Side-chain swaps in a minibinder against a bacterial rubrerythrin diiron-binding domain

The starting design is a 73-residue helical minibinder, and its target is a bacterial rubrerythrin diiron-binding domain-containing protein. All structures and binding effects here are model predictions, and none is an experimental finding.

Target sequence: MSAITIKDVLKKAIEMEEAGKIFYEYAAGITDNEDFRKIMSVLANEEVGHKHIFENMMHNVENINFSDGKNEYLQYLENYLTTKSVFDRKKFESQKYDIKNILDILDFAMDREQDSILYYMTLMTIVREEQSHLVQKIIEEERKHFIKLNKTKNLIKK

Starting binder sequence: MKKFSKKEEKEAVKKLLKQSIILYKENHPAAKRPARHVKYIGFENDEELDKKYKKLIEKGDIKGLEELYKELN

In silico complex, binder last:
């Protein structure tokens, strides 16, 4: 495989955020629970903000050569995330009807938030300090998303 | 064609430490994502520090992570 560039990593982040937006919009649309719908809609809107941040970063990033080991890991991570329907718009569109209830939605979302954090922690280490700060803020938001989703899950299960 | 310096790599690992500490203190399951994902992100230019960092992450040693974070200033 050809070497992964920092622009490739950012392009994947943009794709992940777009898939996340689509997921949360779907989740908002399949429920009669107004509080849950509002939570999903807020999360979808925040994914749009993250996508725009990564798009702006794409325009200002320098090419950085990665070690062979780092490049191998980045290729592995890209492949790993491609197998996840929540990070692949096309796969998600084909599979979304298997997600039928709020608990399944919450489990899917919480898993997505964990994998997003993994990917963005990686990205944070390979961009310059100025951009790394922006990625760090996105990680903080993803952490808070998981906490909110977990609280919602616990309330529903009672 | 650019490479990360030893200083830039050190700063990157400090950010990883900060996020890892927060995740562990919150009992966030992302702290426990597979160790092999973390093993490639550490210190390539400092083998001793790299081993120390990865052991602390695998154990979830919050105090050890905080101490290492302080050492890196």
């Amino acid at each position: 495989m050809s070497a992964i560039t920092i622009k490739d990593v950012l392009k994947k982040a943009i794709e992940m955020e777009e898939a996340g937006k689509i997921f949360y919009e779907y989740a908002a649309g399949i429920t009669d629970n107004e509080d849950f719908r509002k939570i999903m809609s807020v999360l979808a809107n925040e994914e749009v903000g993250h996508k725009h941040i990564f798009e702006n970063m794409m325009h200002n990033v320098e090419n950085i050569n990665f070690s062979d080991g780092k490049n191998e890991y980045l290729q592995y991570l890209e492949n790993y995330l491609t197998t996840k329907s929540v990070f692949d718009r096309k796969k998600f569109e084909s599979q979304k009807y298997d997600i039928k209830n709020i608990l399944d939605i919450l489990d899917f979302a919480m898993d997505r938030e964990q994998d997003s954090i993994l990917y963005y922690m990686t990205l944070m280490t390979i961009v310059r300090e100025e951009q790394s700060h922006l990625v760090q803020k996105i990680i903080e938001e993803e952490r808070k998303h998981f906490i909110k989703l977990n609280k919602t899950k616990n309330l529903i299960k009672k | 064609m650019k490479k990360f310096s030893k200083k830039e790599e050190k700063e990157a690992v400090k950010k990883l430490l900060k996020q890892s500490i927060i995740l562990y203190k919150e009992n966030h399951p992302a702290a426990k994502r597979p160790a092999r994902h973390v093993k490639y992100i550490g210190f390539e230019n400092d083998e001793e520090l790299d081993k120390k960092y990865k052991k602390l992450i695998e154990k979830g040693d919050i105090k050890g992570l905080e101490e290492l974070y302080k050492e890196l200033n």

The binder's first helix lays Ala12, Leu16, Gln19 and Leu23 along target Met121, Met124 and Thr125, with salt bridges from Lys15 to target Glu129 and from Glu26 to target Arg143. Its second helix runs from target Phe146 and Gln114 toward Tyr73 and Tyr76, while its N-terminal tail lies along the target loop around Asn65. Each candidate is built on the best design so far, called the reference, and compared with it.

Candidate 1 puts p.Leu23Ile in the binder's first helix and p.Arg33Leu in its second, which weakens predicted binding. Ile23 keeps target Met121 but loses Arg143. Leu33 rests on target Leu118, giving up the arginine's salt bridges to Asp111 and Asp115 and its hydrogen bond to Gln114, and the binder shifts. Lost charge pairing is a plausible cause, though either swap could contribute.

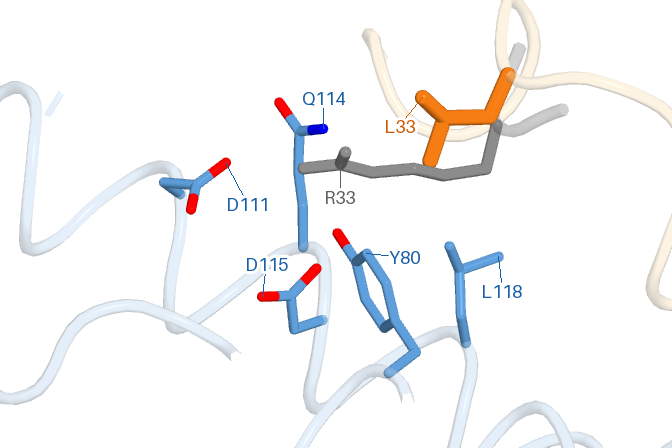
The p.Arg33Leu swap near target Asp111, Gln114, Asp115 and Leu118, with the old side chain gray, the new one orange and target residues blue. Each close-up shows one of several predicted models, with close polar atoms joined by dashes; some don't hold up in repeat predictions, and the text doesn't count them.

For candidate 2, p.Glu26Arg, predicted affinity is diminished versus the reference. A salt bridge to target Arg143 becomes a meeting of positive charges. Binder Gln19 gains a hydrogen bond to Arg143, which apparently does not compensate.

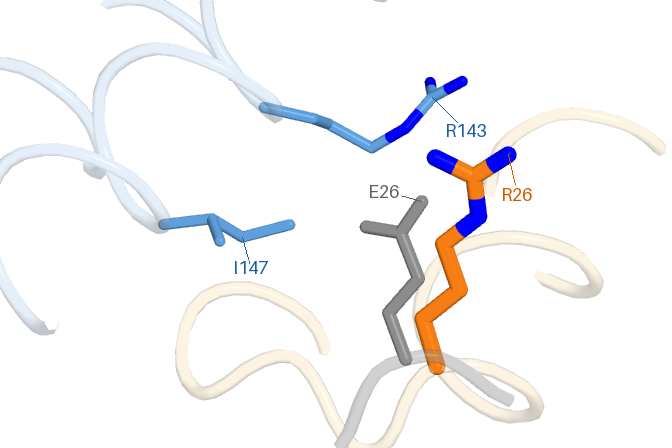
The p.Glu26Arg swap with target Arg143 and Ile147.

When p.Ile41Leu goes into the binder as candidate 3, predicted affinity rises. In the loop after the second helix, leucine keeps isoleucine's contact with target Tyr73 and also reaches Thr122. Moving the branch farther from the backbone may fit this spot better. This candidate becomes the reference.

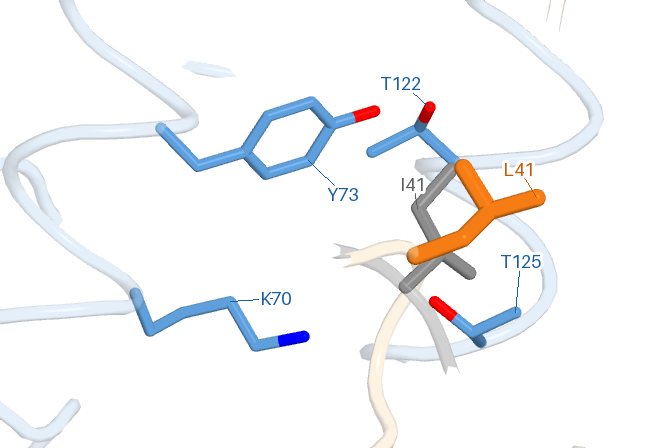
The p.Ile41Leu swap with target Lys70, Tyr73, Thr122 and Thr125.

Candidate 4 combines p.Phe4Leu in the tail with p.Pro34His in the second helix, and predicted binding weakens sharply. In the reference, Phe4 sits against target Ile64 and Ile126, and Pro34 against Leu118. The variant has no reliable placement, so its contacts cannot apportion the loss.

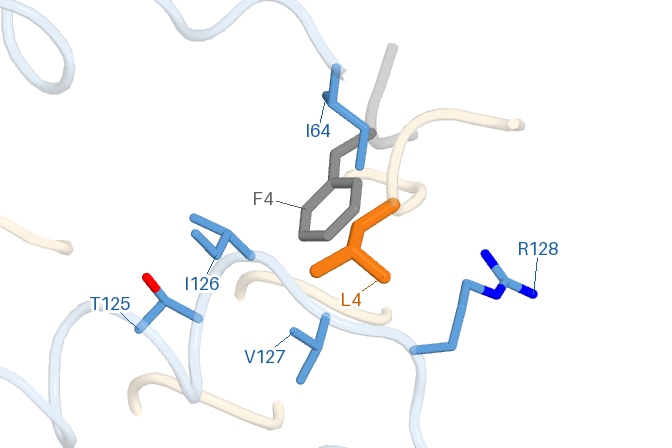
The p.Phe4Leu swap with target Ile64, Thr125 and Ile126.

With p.Phe4Leu and p.His37Tyr, candidate 5 has lower modelled affinity than the reference. Leu4 gives up target Ile64 and Ile126 and only grazes Thr125. In the second helix, Tyr37 keeps histidine's contacts with target Tyr80 and Leu118 and adds Tyr73 and Tyr76. The smaller tail residue may cost more than the larger ring gains, but the effects are not separated.

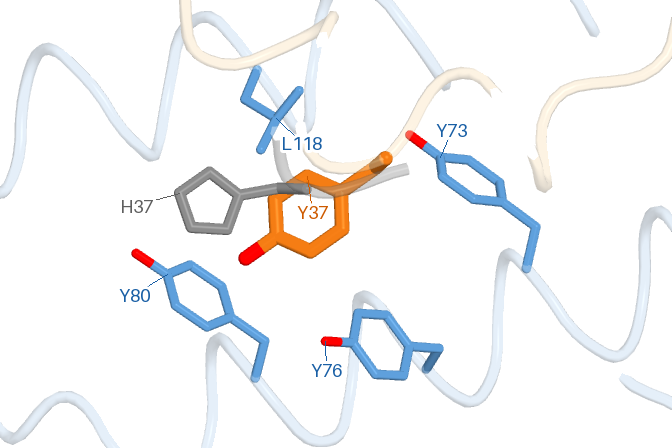
The p.His37Tyr swap with target Tyr73, Tyr76, Tyr80 and Leu118.

With p.Pro34His alone in candidate 6, predicted affinity falls steeply. The proline that met target Leu118 is gone, and no dependable pose emerges. On this reference the swap is enough to reproduce the kind of loss seen in candidate 4, for reasons the contacts do not reveal.

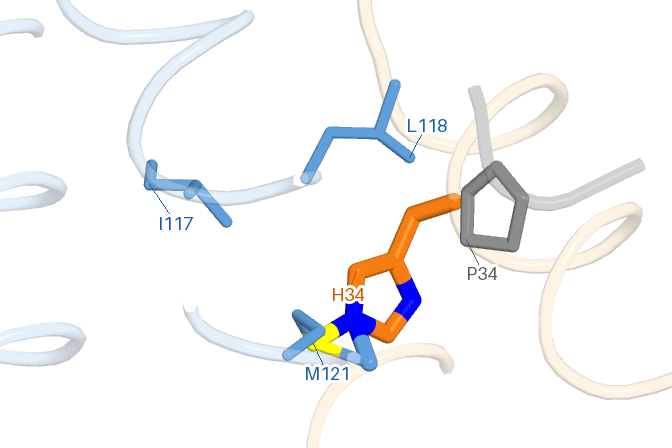
The p.Pro34His swap with target Ile117, Leu118 and Met121.

Candidate 7, the loop swap p.Asn45Lys, weakens predicted binding. Neither side chain holds a steady contact with the target, and elsewhere binder Glu8 gains a salt bridge to target Arg128. The contacts do not explain the decline.

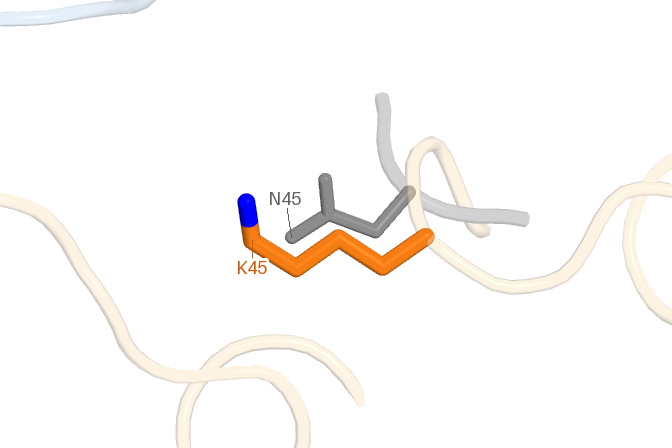
The p.Asn45Lys swap, with no target residue close enough to draw.

Candidate 8 carries p.Met1Phe and p.His28Phe, and predicted affinity is roughly retained. Phe1 lies against target Asn65, Phe66 and Ser67, where methionine only brushed the loop. Between the first and second helices, Phe28 meets target Arg143 and Phe146 as histidine did, suggesting that either ring can serve. The reference stays.

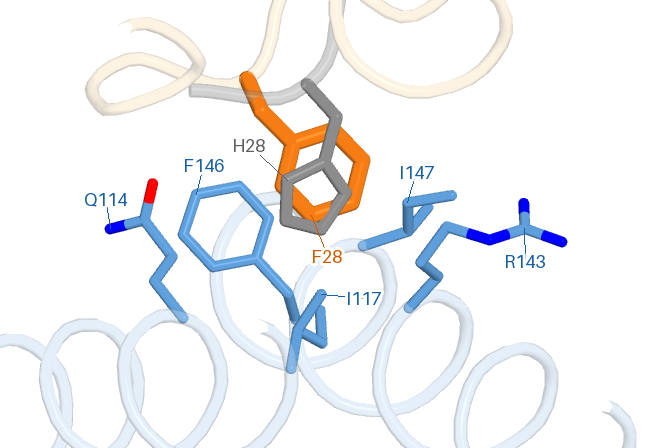
The p.His28Phe swap with target Gln114, Arg143 and Phe146.

When candidate 9 introduces p.Ser20Asp into the first helix, modelled affinity drops sharply. Both residues only skim target Met121, but binder Ala30 and Arg33 lose interactions with target Gln114. A carboxylate beside a nonpolar patch may be costly to strip of water.

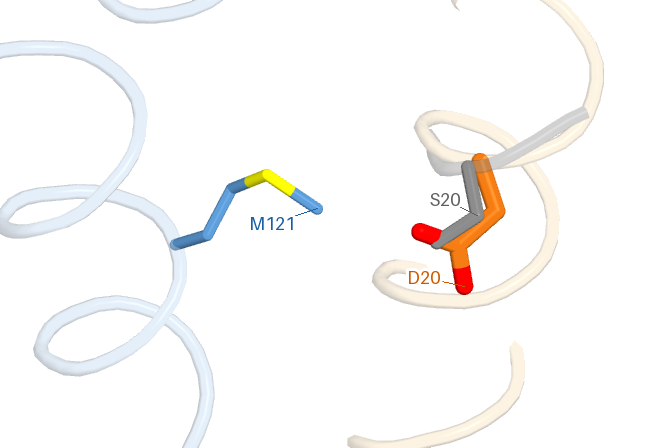
The p.Ser20Asp swap with target Met121.

Candidate 10, p.Lys15Asp in the first helix, greatly weakens predicted binding. Lysine lays its long chain on target Met124 and pairs with Glu129. The variant cannot be placed with confidence, but a short, negative aspartate would be expected to do neither job.

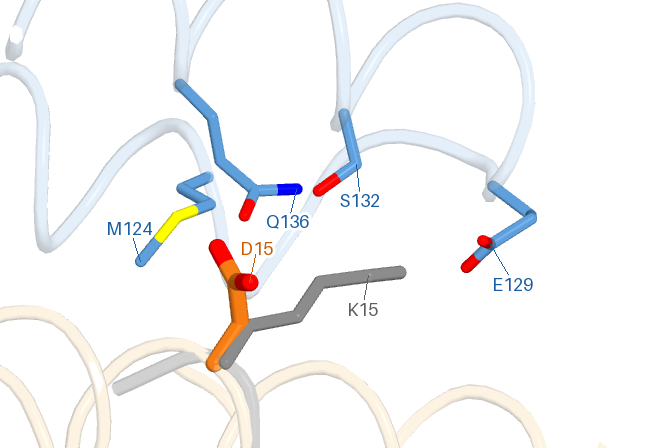
The p.Lys15Asp variant laid onto the earlier design's pose, with target Met124, Glu129 and Ser132.

For candidate 11, p.Val38Ala, predicted affinity is about the same as the reference. Neither residue at this second-helix position touches the target steadily, so trimming it seems to remove little. The swap is not kept.

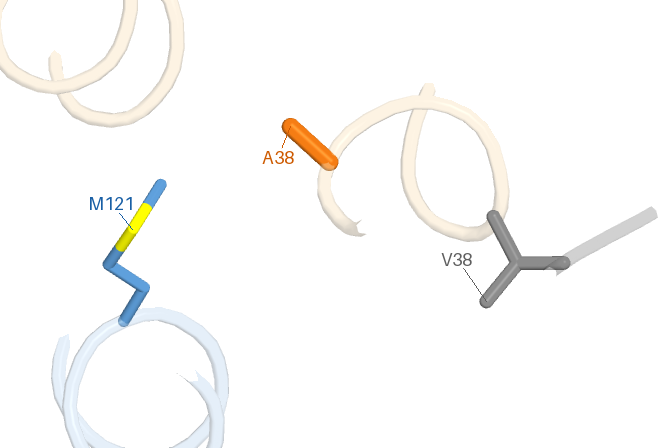
The p.Val38Ala swap near target Met121, with the old binder laid onto the new pose.

With p.Leu16His and p.Glu26Val in candidate 12, predicted affinity falls a long way. His16 still meets target Met121 and Thr125, but brings a polar ring to a largely nonpolar surface. Val26 forfeits the salt bridge to target Arg143. Either could account for the loss.

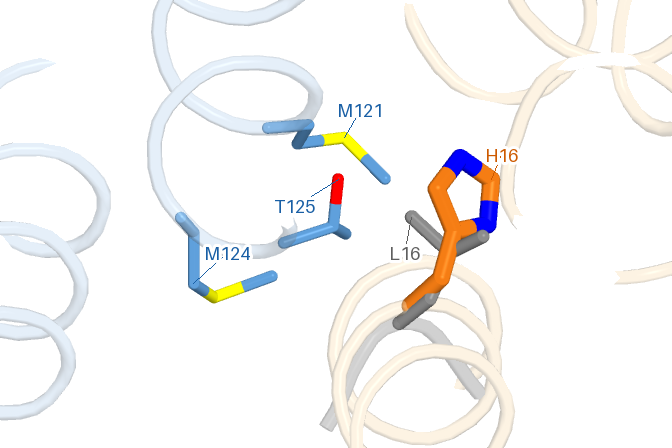
The p.Leu16His swap with target Met121, Met124 and Thr125.

Candidate 13 enlarges binder side chains with p.Ala30Leu and p.Leu41Phe, weakening predicted binding. Leu30 keeps target Gln114 and Ile117, and Phe41 adds Lys70 to Tyr73 and Thr122. However, binder Arg33 loses its salt bridge to target Asp111 and its packing on Gln114, perhaps because the added bulk displaces the helix.

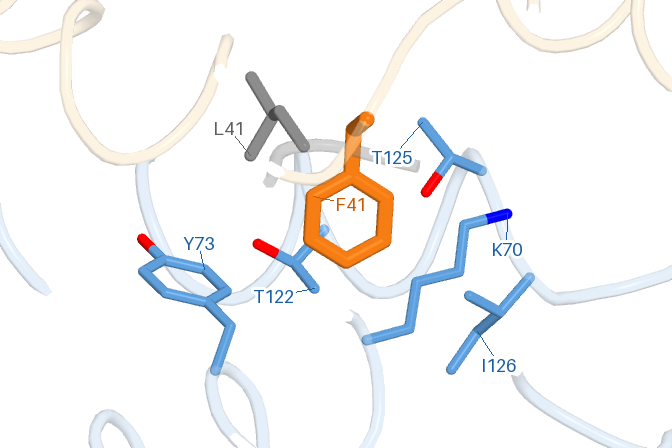
The p.Leu41Phe swap with target Lys70, Tyr73 and Thr122.

Candidate 14 pairs p.Pro34His with p.Lys55Glu, and predicted affinity improves over the reference. His34 meets target Met121 where proline met Leu118, and binder Arg33 gains a hydrogen bond to the backbone of target Asp111. Position 55, in the third helix, has no steady target contact before or after. Since the histidine alone fared so poorly, its effect appears to depend on the distant charge reversal, which the contacts cannot explain. Both swaps enter the reference.

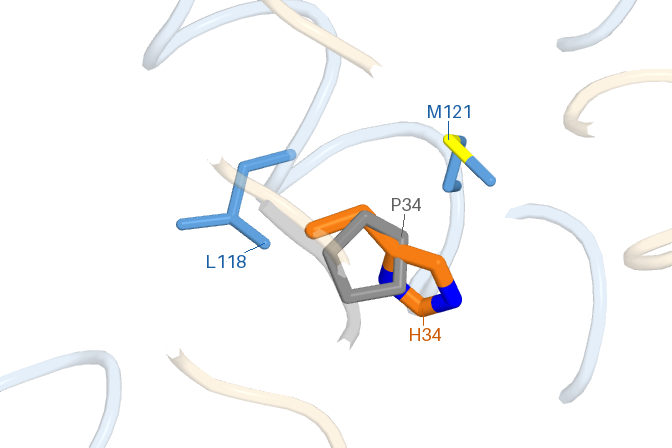
The p.Pro34His swap with target Leu118 and Met121.

When candidate 15 brings in p.Phe4Asn and p.Leu16Asp, computed affinity falls sharply. In the reference, Phe4 contacts target Phe66 and Ile126, and Leu16 covers Met121, Met124 and Thr125. No trustworthy pose remains, plausibly because hydrophobic anchors have become small polar groups.

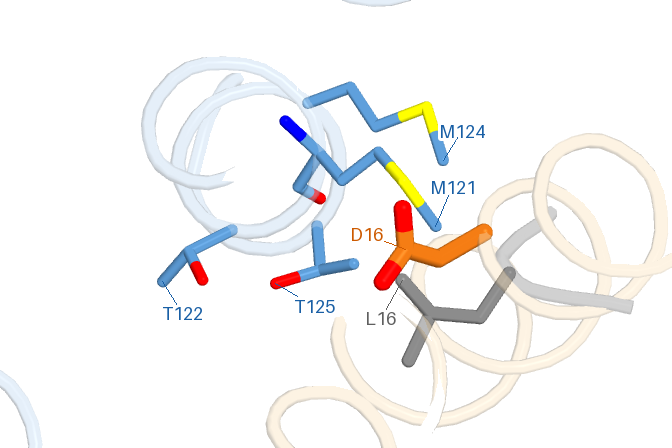
The p.Leu16Asp variant laid onto the earlier design's pose, with target Met121, Met124 and Thr125.

Candidate 16, p.Ala30Leu alone near the start of the second helix, greatly weakens predicted binding. Leucine keeps target Gln114 but trades Ile117 for Phe146. The pose shifts, pulling binder Phe4 off target Phe66 and Leu16 off Thr125. There seems to be little spare room at position 30.

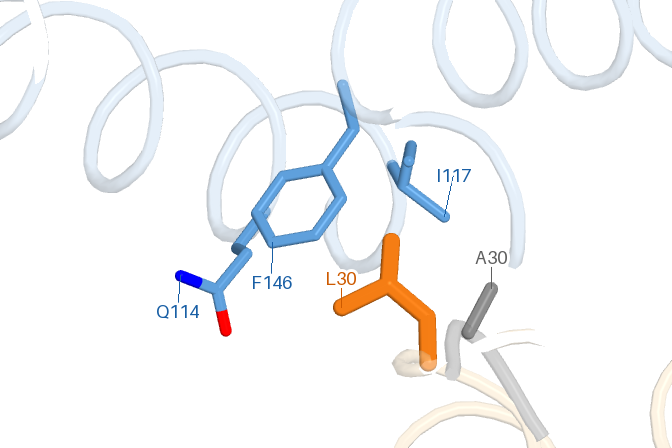
The p.Ala30Leu swap with target Gln114, Ile117 and Phe146, with the old binder laid onto the new pose.

For candidate 17, p.Glu26Gln with p.Ala30Met, predicted affinity is far below the reference. Neutral Gln26 loses the pairing with target Arg143. Met30 adds target Leu118 to Gln114 and Ile117, yet the binder again shifts away from Phe66 and Thr125. Both lost charge and crowding may contribute.

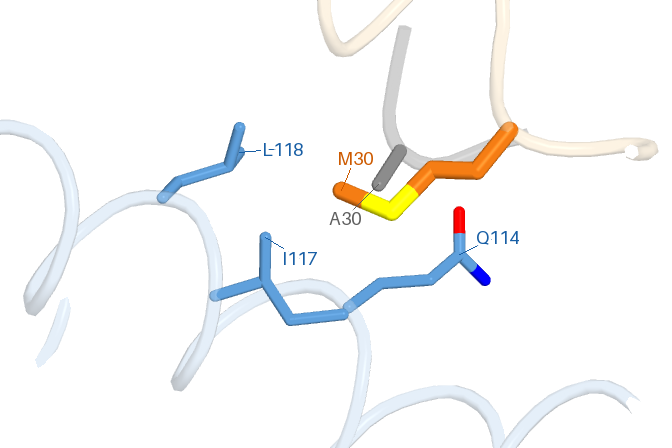
The p.Ala30Met swap with target Gln114, Ile117 and Leu118.

When p.Val38Ala and p.Asp50Ile go in as candidate 18, predicted affinity rises. Ala38 just brushes target Tyr73, and third-helix position 50 stays clear of the target. Elsewhere, binder Met1 gains target Asn65 and Leu23 gains Met121. The alanine made little difference on an earlier reference, but the isoleucine is never tried alone, so the apparently indirect benefit belongs to the pair. Both are carried forward.

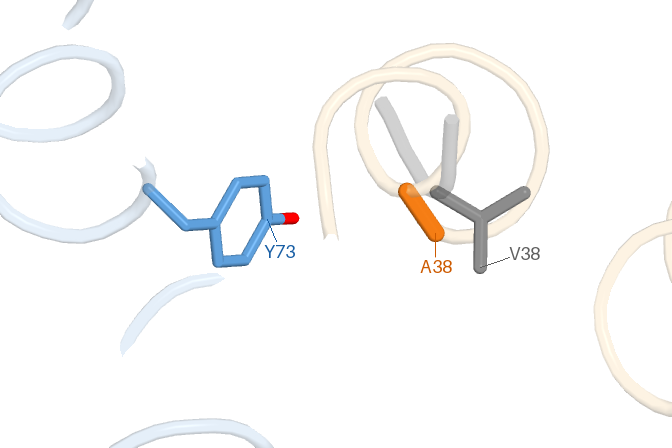
The p.Val38Ala swap with target Tyr73.

Candidate 19 places p.Pro29Gln and p.His37Ile in the second helix, and predicted binding weakens markedly. Gln29 abandons proline's contacts with target Gln114 and Phe146. Ile37 keeps target Tyr80 and gains Leu77, but loses Leu118 and the packing and hydrogen bond to Tyr76. Both ends of the helix seem less well seated.

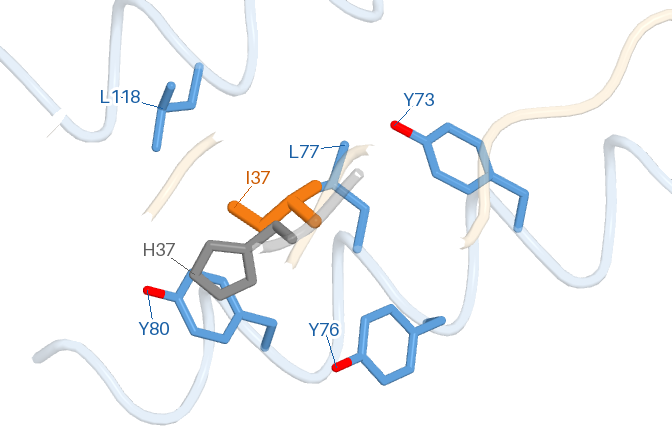
The p.His37Ile swap with target Tyr76, Leu77, Tyr80 and Leu118.

The best design overall is candidate 18, carrying p.Pro34His, p.Val38Ala, p.Ile41Leu, p.Asp50Ile and p.Lys55Glu. It is predicted to bind far better than the start, with a confidently modelled interface.

Final binder sequence: MKKFSKKEEKEAVKKLLKQSIILYKENHPAAKRHARHAKYLGFENDEELIKKYKELIEKGDIKGLEELYKELN

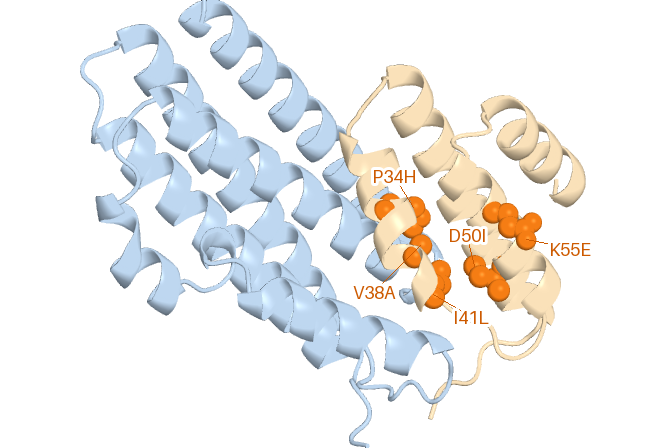
The whole final complex, with the target pale blue, the binder pale orange and side chains that differ from the start as orange spheres.

Against this target, the predictions favor a hydrophobic center, with binder Leu16 and Leu23 on the target surface around Met121. They favor complementary charges around it: binder Lys15 at target Glu129, Glu26 at Arg143, and Arg33 at Asp111 and Asp115. Position 30 should stay small, and leucine suits position 41 beside target Tyr73. The predictions also support keeping binder Phe4 on target Phe66 and Ile126, Pro29 on Phe146, and the hydrogen-bonding ring of His37 at Tyr76, although these, like Leu16, Leu23 and Arg33, are changed only in pairs.

The predictions disfavor aspartate at binder positions 15 and 20, polar replacements at 16, loss of the acid at 26 and bulk at 30. His34 is favored only alongside Glu55, and Ala38 brings a gain only with Ile50, so those swaps are best carried together.